# Designing an antibody against ThiS

The target is the thiamine biosynthesis protein ThiS from Desulfovibrionaceae. The site consists of a short helix and neighbouring loops, and the binder is an antibody Fv made of heavy-chain and light-chain variable domains.

Target sequence: MVIVHLEPDGKTIEIPNVRSVLAVLNRLKLRSTMALVARDGELLTADRKLSNGDTLLVRKVTSAG

Starting design: VH: QVQLQESGAELMKPGASVKLSCKTSGYTFTASHIEWLKQRPGHGLEWVGEIDTGRGPTKYNEKFKGRATFTADTSSNMAYMQLSSLTTEDSAIYYCARDNPLYHESLAYWGQGTSVTVSS VL: DIVMTQSPSSLSVSAGEKVTLSCKSSQSLLYVYANKNYLAWYQQKPGQAPKLLIYGASNRYSGVPDRFTGSGSGTDFTLTISSVQAEDLAVYYCQNDLEYPATFGAGTKLELK

Predicted starting complex, target first:
């Protein structure tokens, strides 16, 4: 279970059984270029492995301009 | 070079508990997960669960929930699996294994396995 | 749990032959937004621990000979050995690397005639 604080939406989402940042982004229908992911103040690259119970901040990046 | 060395064979009675160890070297112990696997003849490989050795979180296969316990000792680079309430169905080879240290990749490094035999 | 189904359960071939091993998952292992299949292949020789052959469905792990090729996507995957060598005698396992629990197929045993 990974807990995601989604910004700017202001939502908290629980995502079961995911093992990586990339899996989280896929479940959120976000490409890695369209979101910043942080855990405990550290920015994570998309290929980082996650642990059960992790809490992430996922901030959507608006590239429209 | 990455090495995982597991403890020696165990002969156990039903109802007992066993604690298996996995000594690691050649990488930063706290930088990745240790995963545990069970292999019985004729039953293939079964994932028991994992531990984040640096931060502590664990995840167990529901088939082993309540009987398997993972711990880690960062001062000695040792991971442990304790399995309680043993039955003959627990007779197997148990492996510790880990991912590639930089990225989430499949189980690239394996211990040699520990044989556990449970007989009355 | 994702069920991994391997076929055949065993096969016997002559050295130099091409073999194809099948692995099917009960649900897709493809993450579309990542364009990644979370599927691994392992080789286990008699008396040894498994060794990683293929990760991400098609990527050869370091030191794996060119004759091993992983392919497929979604729910259907194959491991191809283009010219079987004597040292390829093993059981081959596929694994769901997508989600907990990390389930394995039952294995395909490769024997040489």
């Amino acid at each position: 279970m990974v807990i995601v604080h989604l910004e700017p939406d202001g939502k908290t989402i629980e995502i079961p059984n995911v093992r990586s940042v990339l899996a989280v982004l896929n479940r959120l229908k976000l490409r890695s270029t369209m979101a910043l992911v942080a855990r405990d103040g550290e920015l994570l690259t998309a290929d980082r492995k996650l642990s059960n119970g992790d809490t992430l901040l996922v901030r959507k990046v608006t590239s429209a301009g | 070079q990455v090495q995982l060395q597991e403890s020696g064979a165990e002969l156990m009675k039903p109802g007992a508990s066993v604690k298996l160890s996995c000594k690691t070297s050649g990488y930063t112990f706290t930088a990745s997960h240790i995963e545990w696997l069970k292999q019985r003849p004729g039953h293939g490989l079964e994932w028991v669960g994992e531990i984040d050795t640096g931060r502590g979180p664990t995840k167990y296969n529901e088939k082993f929930k309540g009987r398997a316990t993972f711990t880690a000792d960062t001062s000695s680079n040792m991971a442990y699996m304790q399995l309680s309430s043993l039955t003959t169905e627990d007779s197997a080879i148990y492996y510790c294994a880990r991912d590639n240290p930089l990225y989430h990749e499949s189980l690239a490094y394996w211990g040699q396995g520990t044989s556990v035999t449970v007989s009355s | 749990d994702i069920v991994m189904t391997q076929s055949p359960s065993s096969l016997s071939v002559s050295a130099g032959e091409k073999v194809t091993l099948s692995c099917k998952s009960s649900q897709s292992l493809l993450y579309v937004y990542a364009n990644k299949n979370y599927l691994a292949w392992y080789q286990q020789k008699p008396g040894q621990a498994p060794k990683l052959l293929i990760y991400g469905a098609s990527n050869r792990y370091s030191g794996v000979p060119d004759r091993f090729t992983g392919s497929g996507s979604g729910t259907d995957f194959t491991l191809t050995i283009s010219s079987v060598q004597a040292e390829d005698l093993a059981v081959y396992y596929c694994q769901n690397d997508l989600e907990y629990p990390a389930t394995f197929g039952a294995g395909t045993k490769l024997e040489l005639k």

All structures and effects described here come from computation, not measurement. Numbering runs sequentially along each chain and follows no antibody scheme.

On the target, the loop carrying Asn17, Val18 and Arg19 leads into the helix bearing Leu22, Ala23 and Asn26. Another loop presents Lys49, Ser51 and Asp54. Each candidate is made from and compared with the reference, the best design so far, which is initially the starting design.

## CDR-H2 and the light-chain loops

What does heavy-chain p.Glu50Trp / light-chain p.Tyr33Trp do?

Result: A large predicted loss, so neither mutation is kept. Heavy-chain Glu50 in CDR-H2 forms salt bridges with target Arg19 and Lys49, while light-chain Tyr33 in CDR-L1 lies against target Asn26, Lys29 and Leu30. The candidate cannot be placed reliably. Trading an acid for a bulky ring beside positive charges is a plausible cause, though either mutation may contribute.

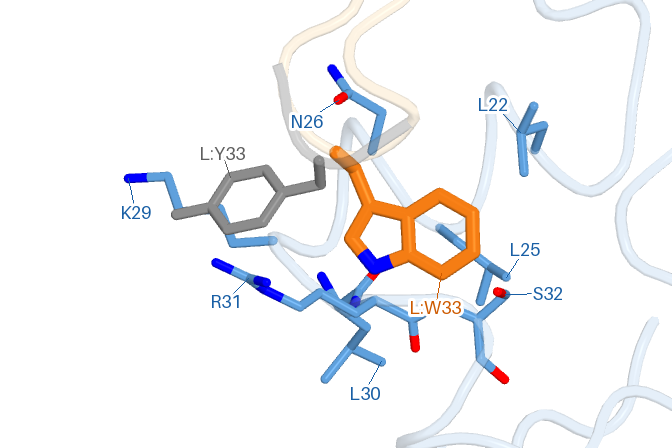
Light-chain p.Tyr33Trp is overlaid on the reference pose near target Asn26, Lys29 and Leu30, with the old side chain gray, the new one orange and target residues blue. Each close-up shows one of several predicted models, with close polar atoms joined by dashes; the text goes by what most predictions agree on, which may be fewer bonds.

How does heavy-chain p.Glu50Leu / p.Arg55Asn fare?

Result: Predicted binding is much weaker, and the reference stays. Heavy-chain Arg55, also in CDR-H2, pairs with target Asp54 and hydrogen-bonds to target Ser51, despite lying against the like-charged target Arg39. No dependable pose emerges, perhaps because neutral side chains cannot replace the salt bridges at either position.

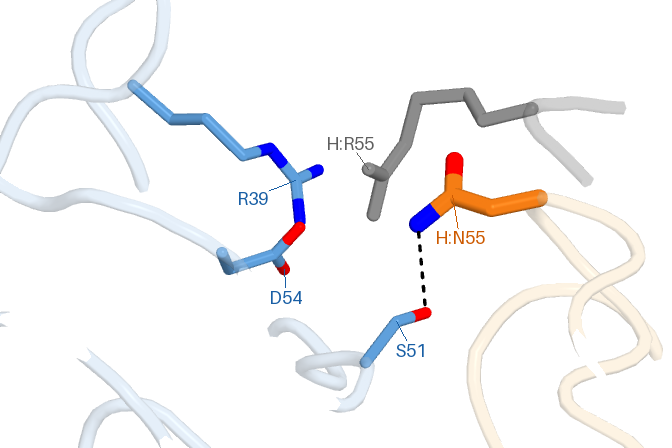
Heavy-chain p.Arg55Asn is shown with target Arg39, Ser51 and Asp54.

What follows from heavy-chain p.Asp52Gln / light-chain p.Tyr100Gln?

Result: The pair is predicted to be strongly deleterious and is dropped. Heavy-chain Asp52 hydrogen-bonds to target Ser51. Light-chain Tyr100 in CDR-L3 bonds backbone to backbone with target Asn17 and rests against target Arg19. Glutamine lengthens the first side chain and removes the ring of the second, but the new pose is too uncertain to interpret.

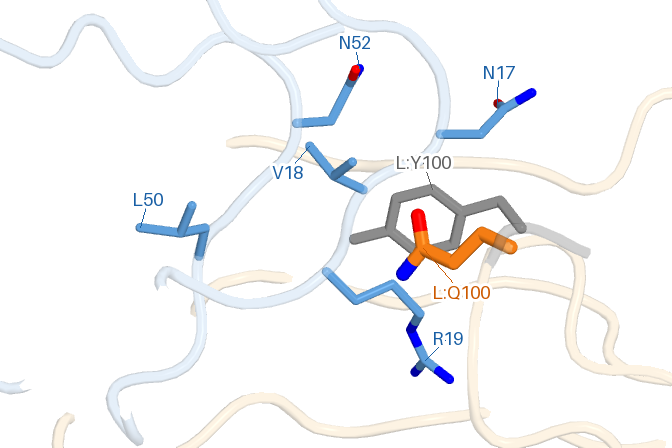
Light-chain p.Tyr100Gln is overlaid on the reference pose beside target Asn17, Val18 and Arg19.

What is the effect of heavy-chain p.Arg55Asn / light-chain p.Asp97Ser?

Result: The predicted loss is large, leaving the reference unchanged. Light-chain Asp97 in CDR-L3 normally forms a salt bridge with target Arg19, as heavy-chain Arg55 does with target Asp54. Removing charge pairing on both target loops may explain why the candidate finds no convincing position.

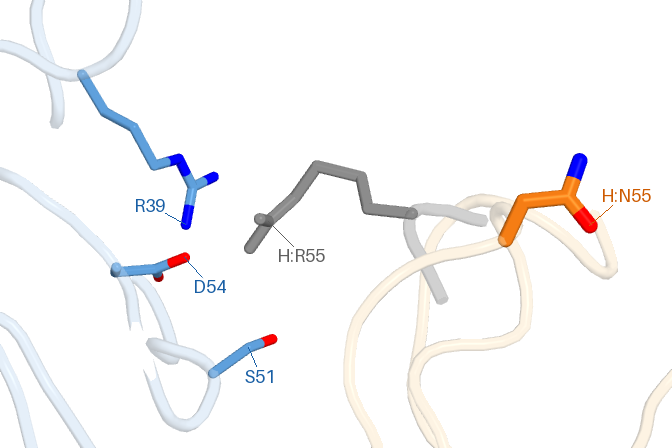
Heavy-chain p.Arg55Asn is overlaid on the reference pose near target Arg39, Ser51 and Asp54.

## Around target Arg19 and Lys49

How does heavy-chain p.Asp99Glu / light-chain p.Tyr100Phe compare with the reference?

Result: Predicted binding is weaker, and the pair is set aside. Heavy-chain Glu99 in CDR-H3 retains the salt bridge to target Lys49 but lacks aspartate's close fit against it. Light-chain Phe100 preserves the tyrosine's contacts, although neighbouring light-chain Glu99 loses its packing against target Asn17. Even conservative mutations seem able to disturb this fit.

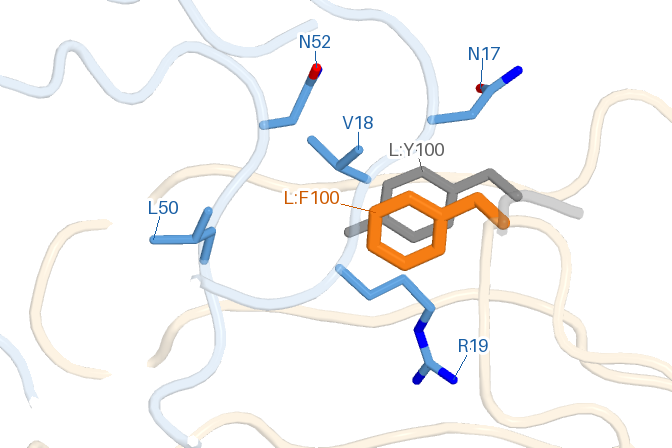
Light-chain p.Tyr100Phe appears beside target Asn17, Val18 and Arg19.

What happens with heavy-chain p.Lys59Ser / light-chain p.Asp97Gln?

Result: A predicted loss, so the reference holds. Heavy-chain Lys59 in CDR-H2 leans on target Asn52, which the shorter serine hardly reaches. Light-chain Gln97 offers target Arg19 a hydrogen bond in place of a salt bridge, and heavy-chain His33 loses its bond to the target Leu50 backbone. New packing elsewhere against target Lys49 and Leu22 apparently does not compensate.

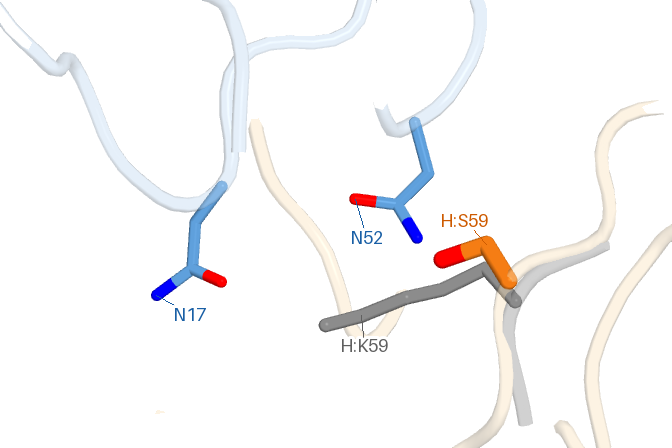
Heavy-chain p.Lys59Ser is drawn with target Asn17 and Asn52.

Where does heavy-chain p.Tyr103Phe / light-chain p.Tyr33Thr lead?

Result: It is predicted to be deleterious and is not kept. Heavy-chain Tyr103 in CDR-H3 rests on target Asp47, whereas phenylalanine only grazes target Leu22. Light-chain Thr33 meets target Leu28, giving up the tyrosine's contacts with target Asn26, Lys29 and Leu30. A small branched side chain probably covers this surface less well than a ring.

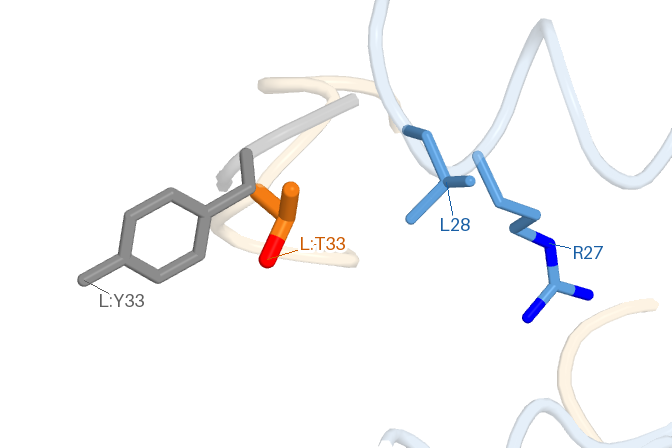
Light-chain p.Tyr33Thr is shown near target Arg27 and Leu28, with the old binder overlaid on the new pose.

What comes of heavy-chain p.Asp99Ser / p.His104Asp?

Result: The candidate has weaker predicted binding and is discarded. Both original CDR-H3 residues press against target Lys49, with Asp99 also balancing its charge. Heavy-chain Ser99 merely brushes target Arg19, and heavy-chain Asp104 has no consistent partner. The pose shifts, and target Lys49 pairs with heavy-chain Asp52 in place of Glu35. An acid elsewhere in the loop appears to be no substitute.

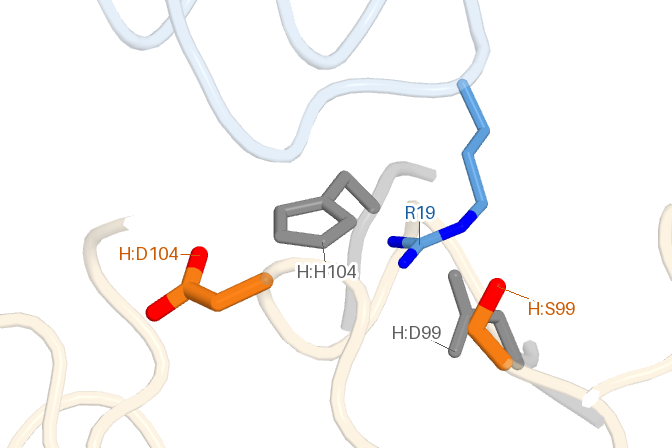
Heavy-chain p.Asp99Ser / p.His104Asp is shown with target Arg19, with the old binder overlaid on the new pose.

## The target Ser51 loop and its surroundings

What does heavy-chain p.Arg55Tyr / light-chain p.Tyr33Ile change?

Result: Predicted binding is far weaker, and the reference remains. Tyrosine cannot reproduce the arginine's salt bridge to target Asp54, and isoleucine lacks the flat ring that lies along target Lys29 and Leu30. Either could matter, as there is no trustworthy pose to show the new contacts.

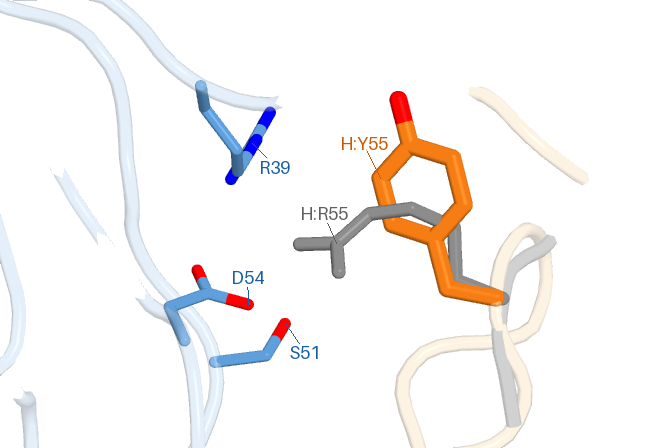
Heavy-chain p.Arg55Tyr is overlaid on the reference pose beside target Arg39, Ser51 and Asp54.

How does heavy-chain p.Arg55Lys / p.Asp99Phe perform?

Result: A large predicted loss rules it out. Lysine retains the positive charge that faces target Asp54, though without arginine's broad hydrogen-bonding group. Phenylalanine removes an acidic partner of target Lys49. With the pose unresolved and both positions changed, whether lysine alone would serve remains open.

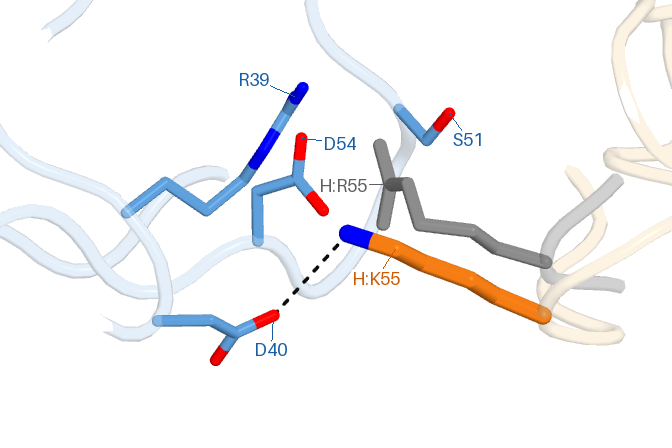
Heavy-chain p.Arg55Lys appears with target Arg39, Asp40, Ser51 and Asp54.

What is predicted for heavy-chain p.Arg55Glu / light-chain p.Tyr38Trp?

Result: The combination is predicted to be strongly deleterious and is dropped. Glutamate could attract target Arg39, but would also be expected to repel target Asp54. Light-chain Tyr38 in CDR-L1 only skims target Ser20, Leu22 and Ala23. Whether the larger tryptophan fits there is unclear, because the candidate has no reliable placement.

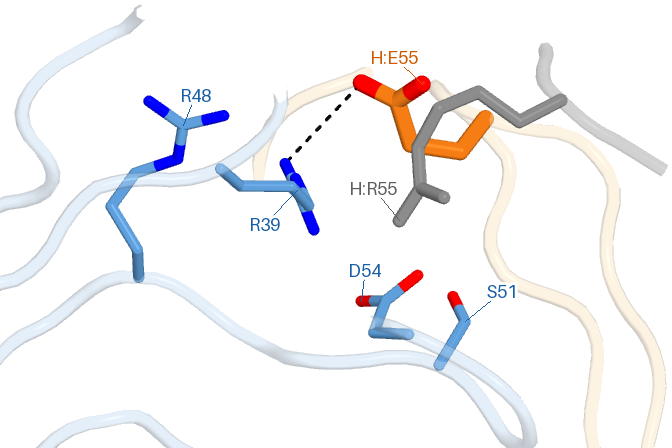
Heavy-chain p.Arg55Glu is drawn with target Arg39, Arg48, Ser51 and Asp54.

How does the design respond to heavy-chain p.His33Ser / light-chain p.Asp97Gln?

Result: With a predicted loss, so neither mutation is carried forward. Heavy-chain His33 in CDR-H1 sits against target Lys49 and hydrogen-bonds to target Ser51 and the Leu50 backbone. Serine keeps only a faint contact with that lysine, which also loses its salt bridge to heavy-chain Glu35. Light-chain Gln97 again hydrogen-bonds to target Arg19 without balancing its charge. Both basic residues seem less well held.

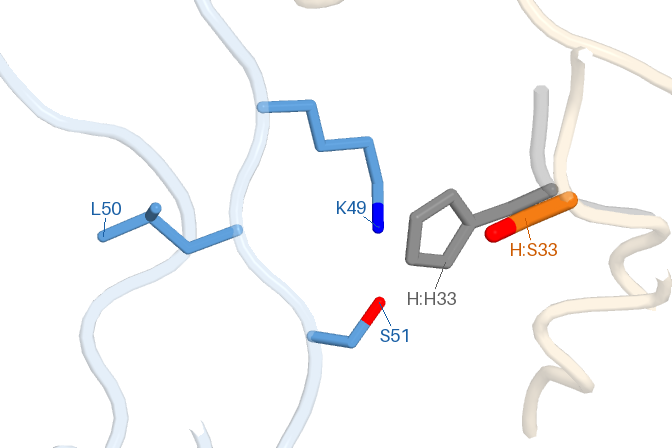
Heavy-chain p.His33Ser is shown beside target Lys49, Leu50 and Ser51.

What about heavy-chain p.Asp52Asn / light-chain p.Tyr100His?

Result: Predicted binding is much weaker, and the reference stands. Asparagine resembles the aspartate that bonds to target Ser51 but is uncharged. Histidine offers a smaller, more polar ring than the tyrosine lying against target Asn17 and Arg19. No clear pose is available, so contacts cannot explain the size of the loss.

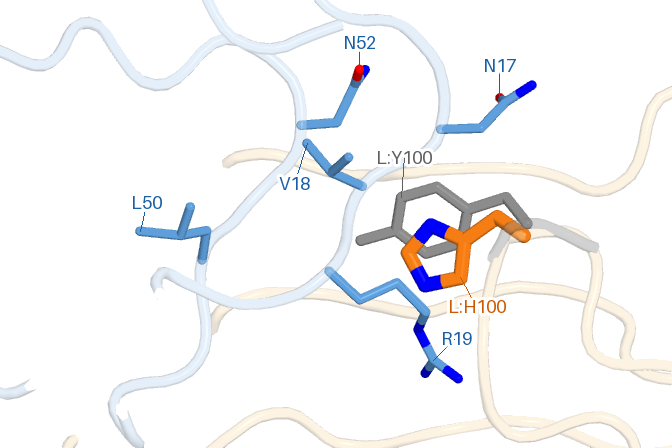
Light-chain p.Tyr100His is overlaid on the reference pose near target Asn17, Val18 and Arg19.

What effect does heavy-chain p.Arg55Gln / p.Asp99Glu have?

Result: There is a large predicted loss, and the pair is not kept. Glutamine removes the charge facing target Asp54, glutamate lengthens the acid facing target Lys49, and the pose becomes uncertain. The earlier candidate with heavy-chain p.Asp99Glu loses less, which points toward heavy-chain Arg55 without isolating it.

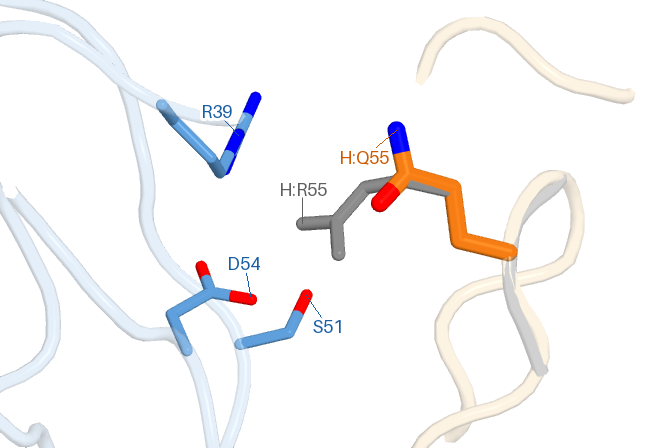
Heavy-chain p.Arg55Gln is overlaid on the reference pose with target Arg39, Ser51 and Asp54.

## The target helix and the loop before it

How does heavy-chain p.Pro101Tyr / light-chain p.Val32Ser fare?

Result: It is predicted to be deleterious, so the reference stays. Heavy-chain Pro101 in CDR-H3 has no regular target contact, while tyrosine lies against target Ser20 and bonds to it through its own backbone. Light-chain Ser32 in CDR-L1 loses valine's backbone hydrogen bond to target Asn26. The binder adopts a different pose, possibly because removing proline alters the loop's shape.

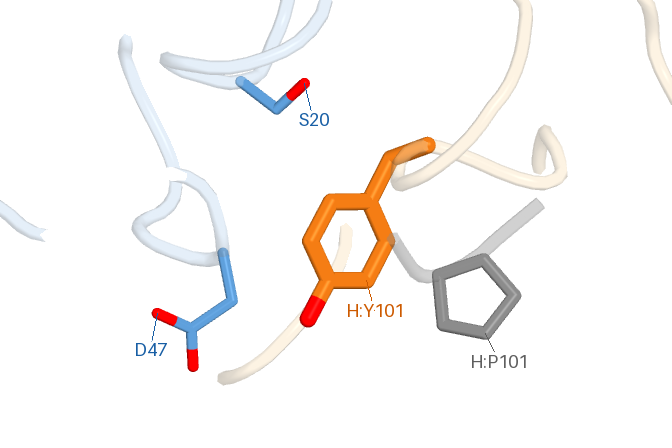
Heavy-chain p.Pro101Tyr appears near target Ser20 and Asp47, with the old binder overlaid on the new pose.

What follows from light-chain p.Tyr33His / p.Glu99Tyr?

Result: Weaker predicted binding, and the pair is set aside. Light-chain His33 meets target Arg31 instead of Asn26, Lys29 and Leu30. In CDR-L3, light-chain Tyr99 gives up glutamate's salt bridge to target Arg27, but lies against target Val18, Ala23 and Arg27 and hydrogen-bonds to target Asn26. CDR-H3 also gains contacts, so the loss has no simple explanation, though removing light-chain Tyr33 may contribute.

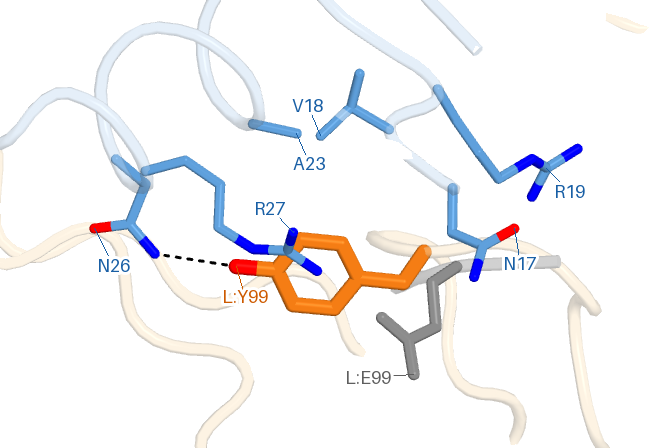
Light-chain p.Glu99Tyr is drawn with target Val18, Ala23, Asn26 and Arg27.

What happens with heavy-chain p.Glu105Tyr / light-chain p.Leu98Trp?

Result: A large predicted gain, and this candidate becomes the reference. Light-chain Leu98 in CDR-L3 scarcely reaches target Asn17 and Arg19, whereas tryptophan lies across target Leu22, Ala23 and Asn26. Its broad ring plausibly suits this partly nonpolar helix face. Light-chain Tyr38 and Tyr100 gain packing against target Ser20 and Val18, respectively, although heavy-chain His33 loses its bond to the target Leu50 backbone. Heavy-chain position 105 in CDR-H3 makes no stable contact before or after. The contacts therefore point to the tryptophan, but the mutations are not tested separately.

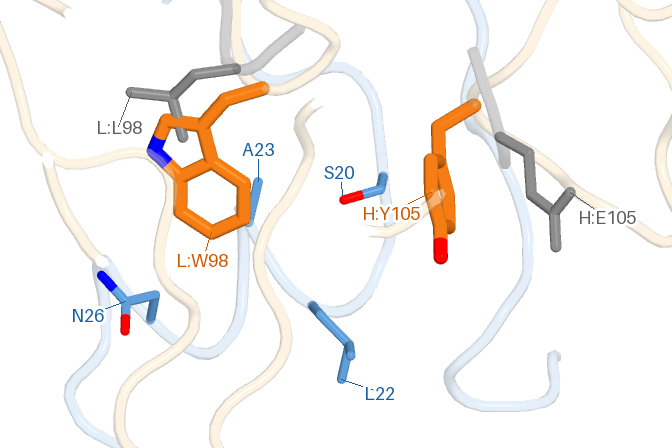
Heavy-chain p.Glu105Tyr / light-chain p.Leu98Trp is shown with target Ser20, Leu22, Ala23 and Asn26.

What does light-chain p.Glu99Leu / p.Ala102Val do to this reference?

Result: The pair is predicted to be beneficial and is carried forward. Light-chain Leu99 trades glutamate's contact with target Asn17 and salt bridge to target Arg27 for nonpolar packing against target Val18. Light-chain Val102, also in CDR-L3, rests on target Arg19, which alanine hardly reaches, and light-chain Asp97 adds a backbone hydrogen bond to that arginine. A closer fit may outweigh the lost salt bridge, though neither mutation can be credited alone.

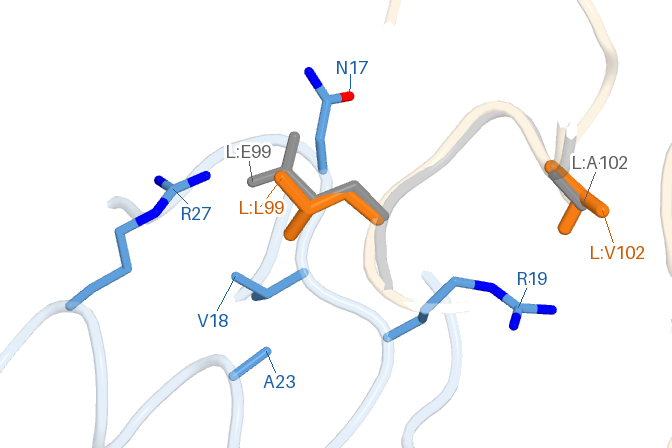
Light-chain p.Glu99Leu / p.Ala102Val appears with target Asn17, Val18, Arg19 and Arg27.

## The whole interface

The best design combines heavy-chain p.Glu105Tyr with light-chain p.Leu98Trp / p.Glu99Leu / p.Ala102Val. Its predicted binding is much stronger than that of the starting design, and its interface is modelled with confidence. In this complex, heavy-chain Tyr105 does lie against target Arg48 and Lys49.

Final design: VH: QVQLQESGAELMKPGASVKLSCKTSGYTFTASHIEWLKQRPGHGLEWVGEIDTGRGPTKYNEKFKGRATFTADTSSNMAYMQLSSLTTEDSAIYYCARDNPLYHYSLAYWGQGTSVTVSS VL: DIVMTQSPSSLSVSAGEKVTLSCKSSQSLLYVYANKNYLAWYQQKPGQAPKLLIYGASNRYSGVPDRFTGSGSGTDFTLTISSVQAEDLAVYYCQNDWLYPVTFGAGTKLELK

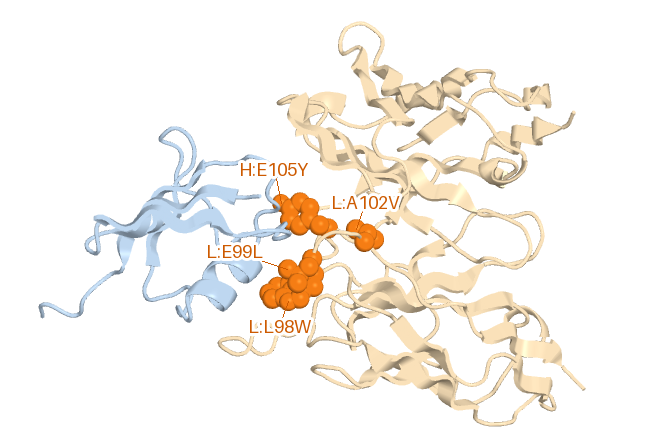
The whole final complex shows the target in pale blue, the binder in pale orange and the side chains that differ from the start as orange spheres.

The predictions favor acidic side chains around target Arg19 and Lys49, supplied by heavy-chain Glu35, Glu50 and Asp99 and light-chain Asp97. At target Ser51 they favor the hydrogen-bonding heavy-chain His33, Asp52 and Arg55, with the arginine also pairing with target Asp54. Every candidate replacing that arginine shows a large predicted loss, although each carries another mutation.

Beside this polar core, the predictions favor aromatic and nonpolar packing: light-chain Trp98 on the target helix, light-chain Tyr33 on the loop after it, and light-chain Leu99, Tyr100 and Val102 along target Asn17 to Arg19. Because all mutations come in pairs, these preferences are inferences. They argue against neutralizing the core acids, replacing heavy-chain Arg55 or shrinking the contacting rings, and for adding nonpolar bulk where a side chain only just reaches the target and the existing pose can be preserved.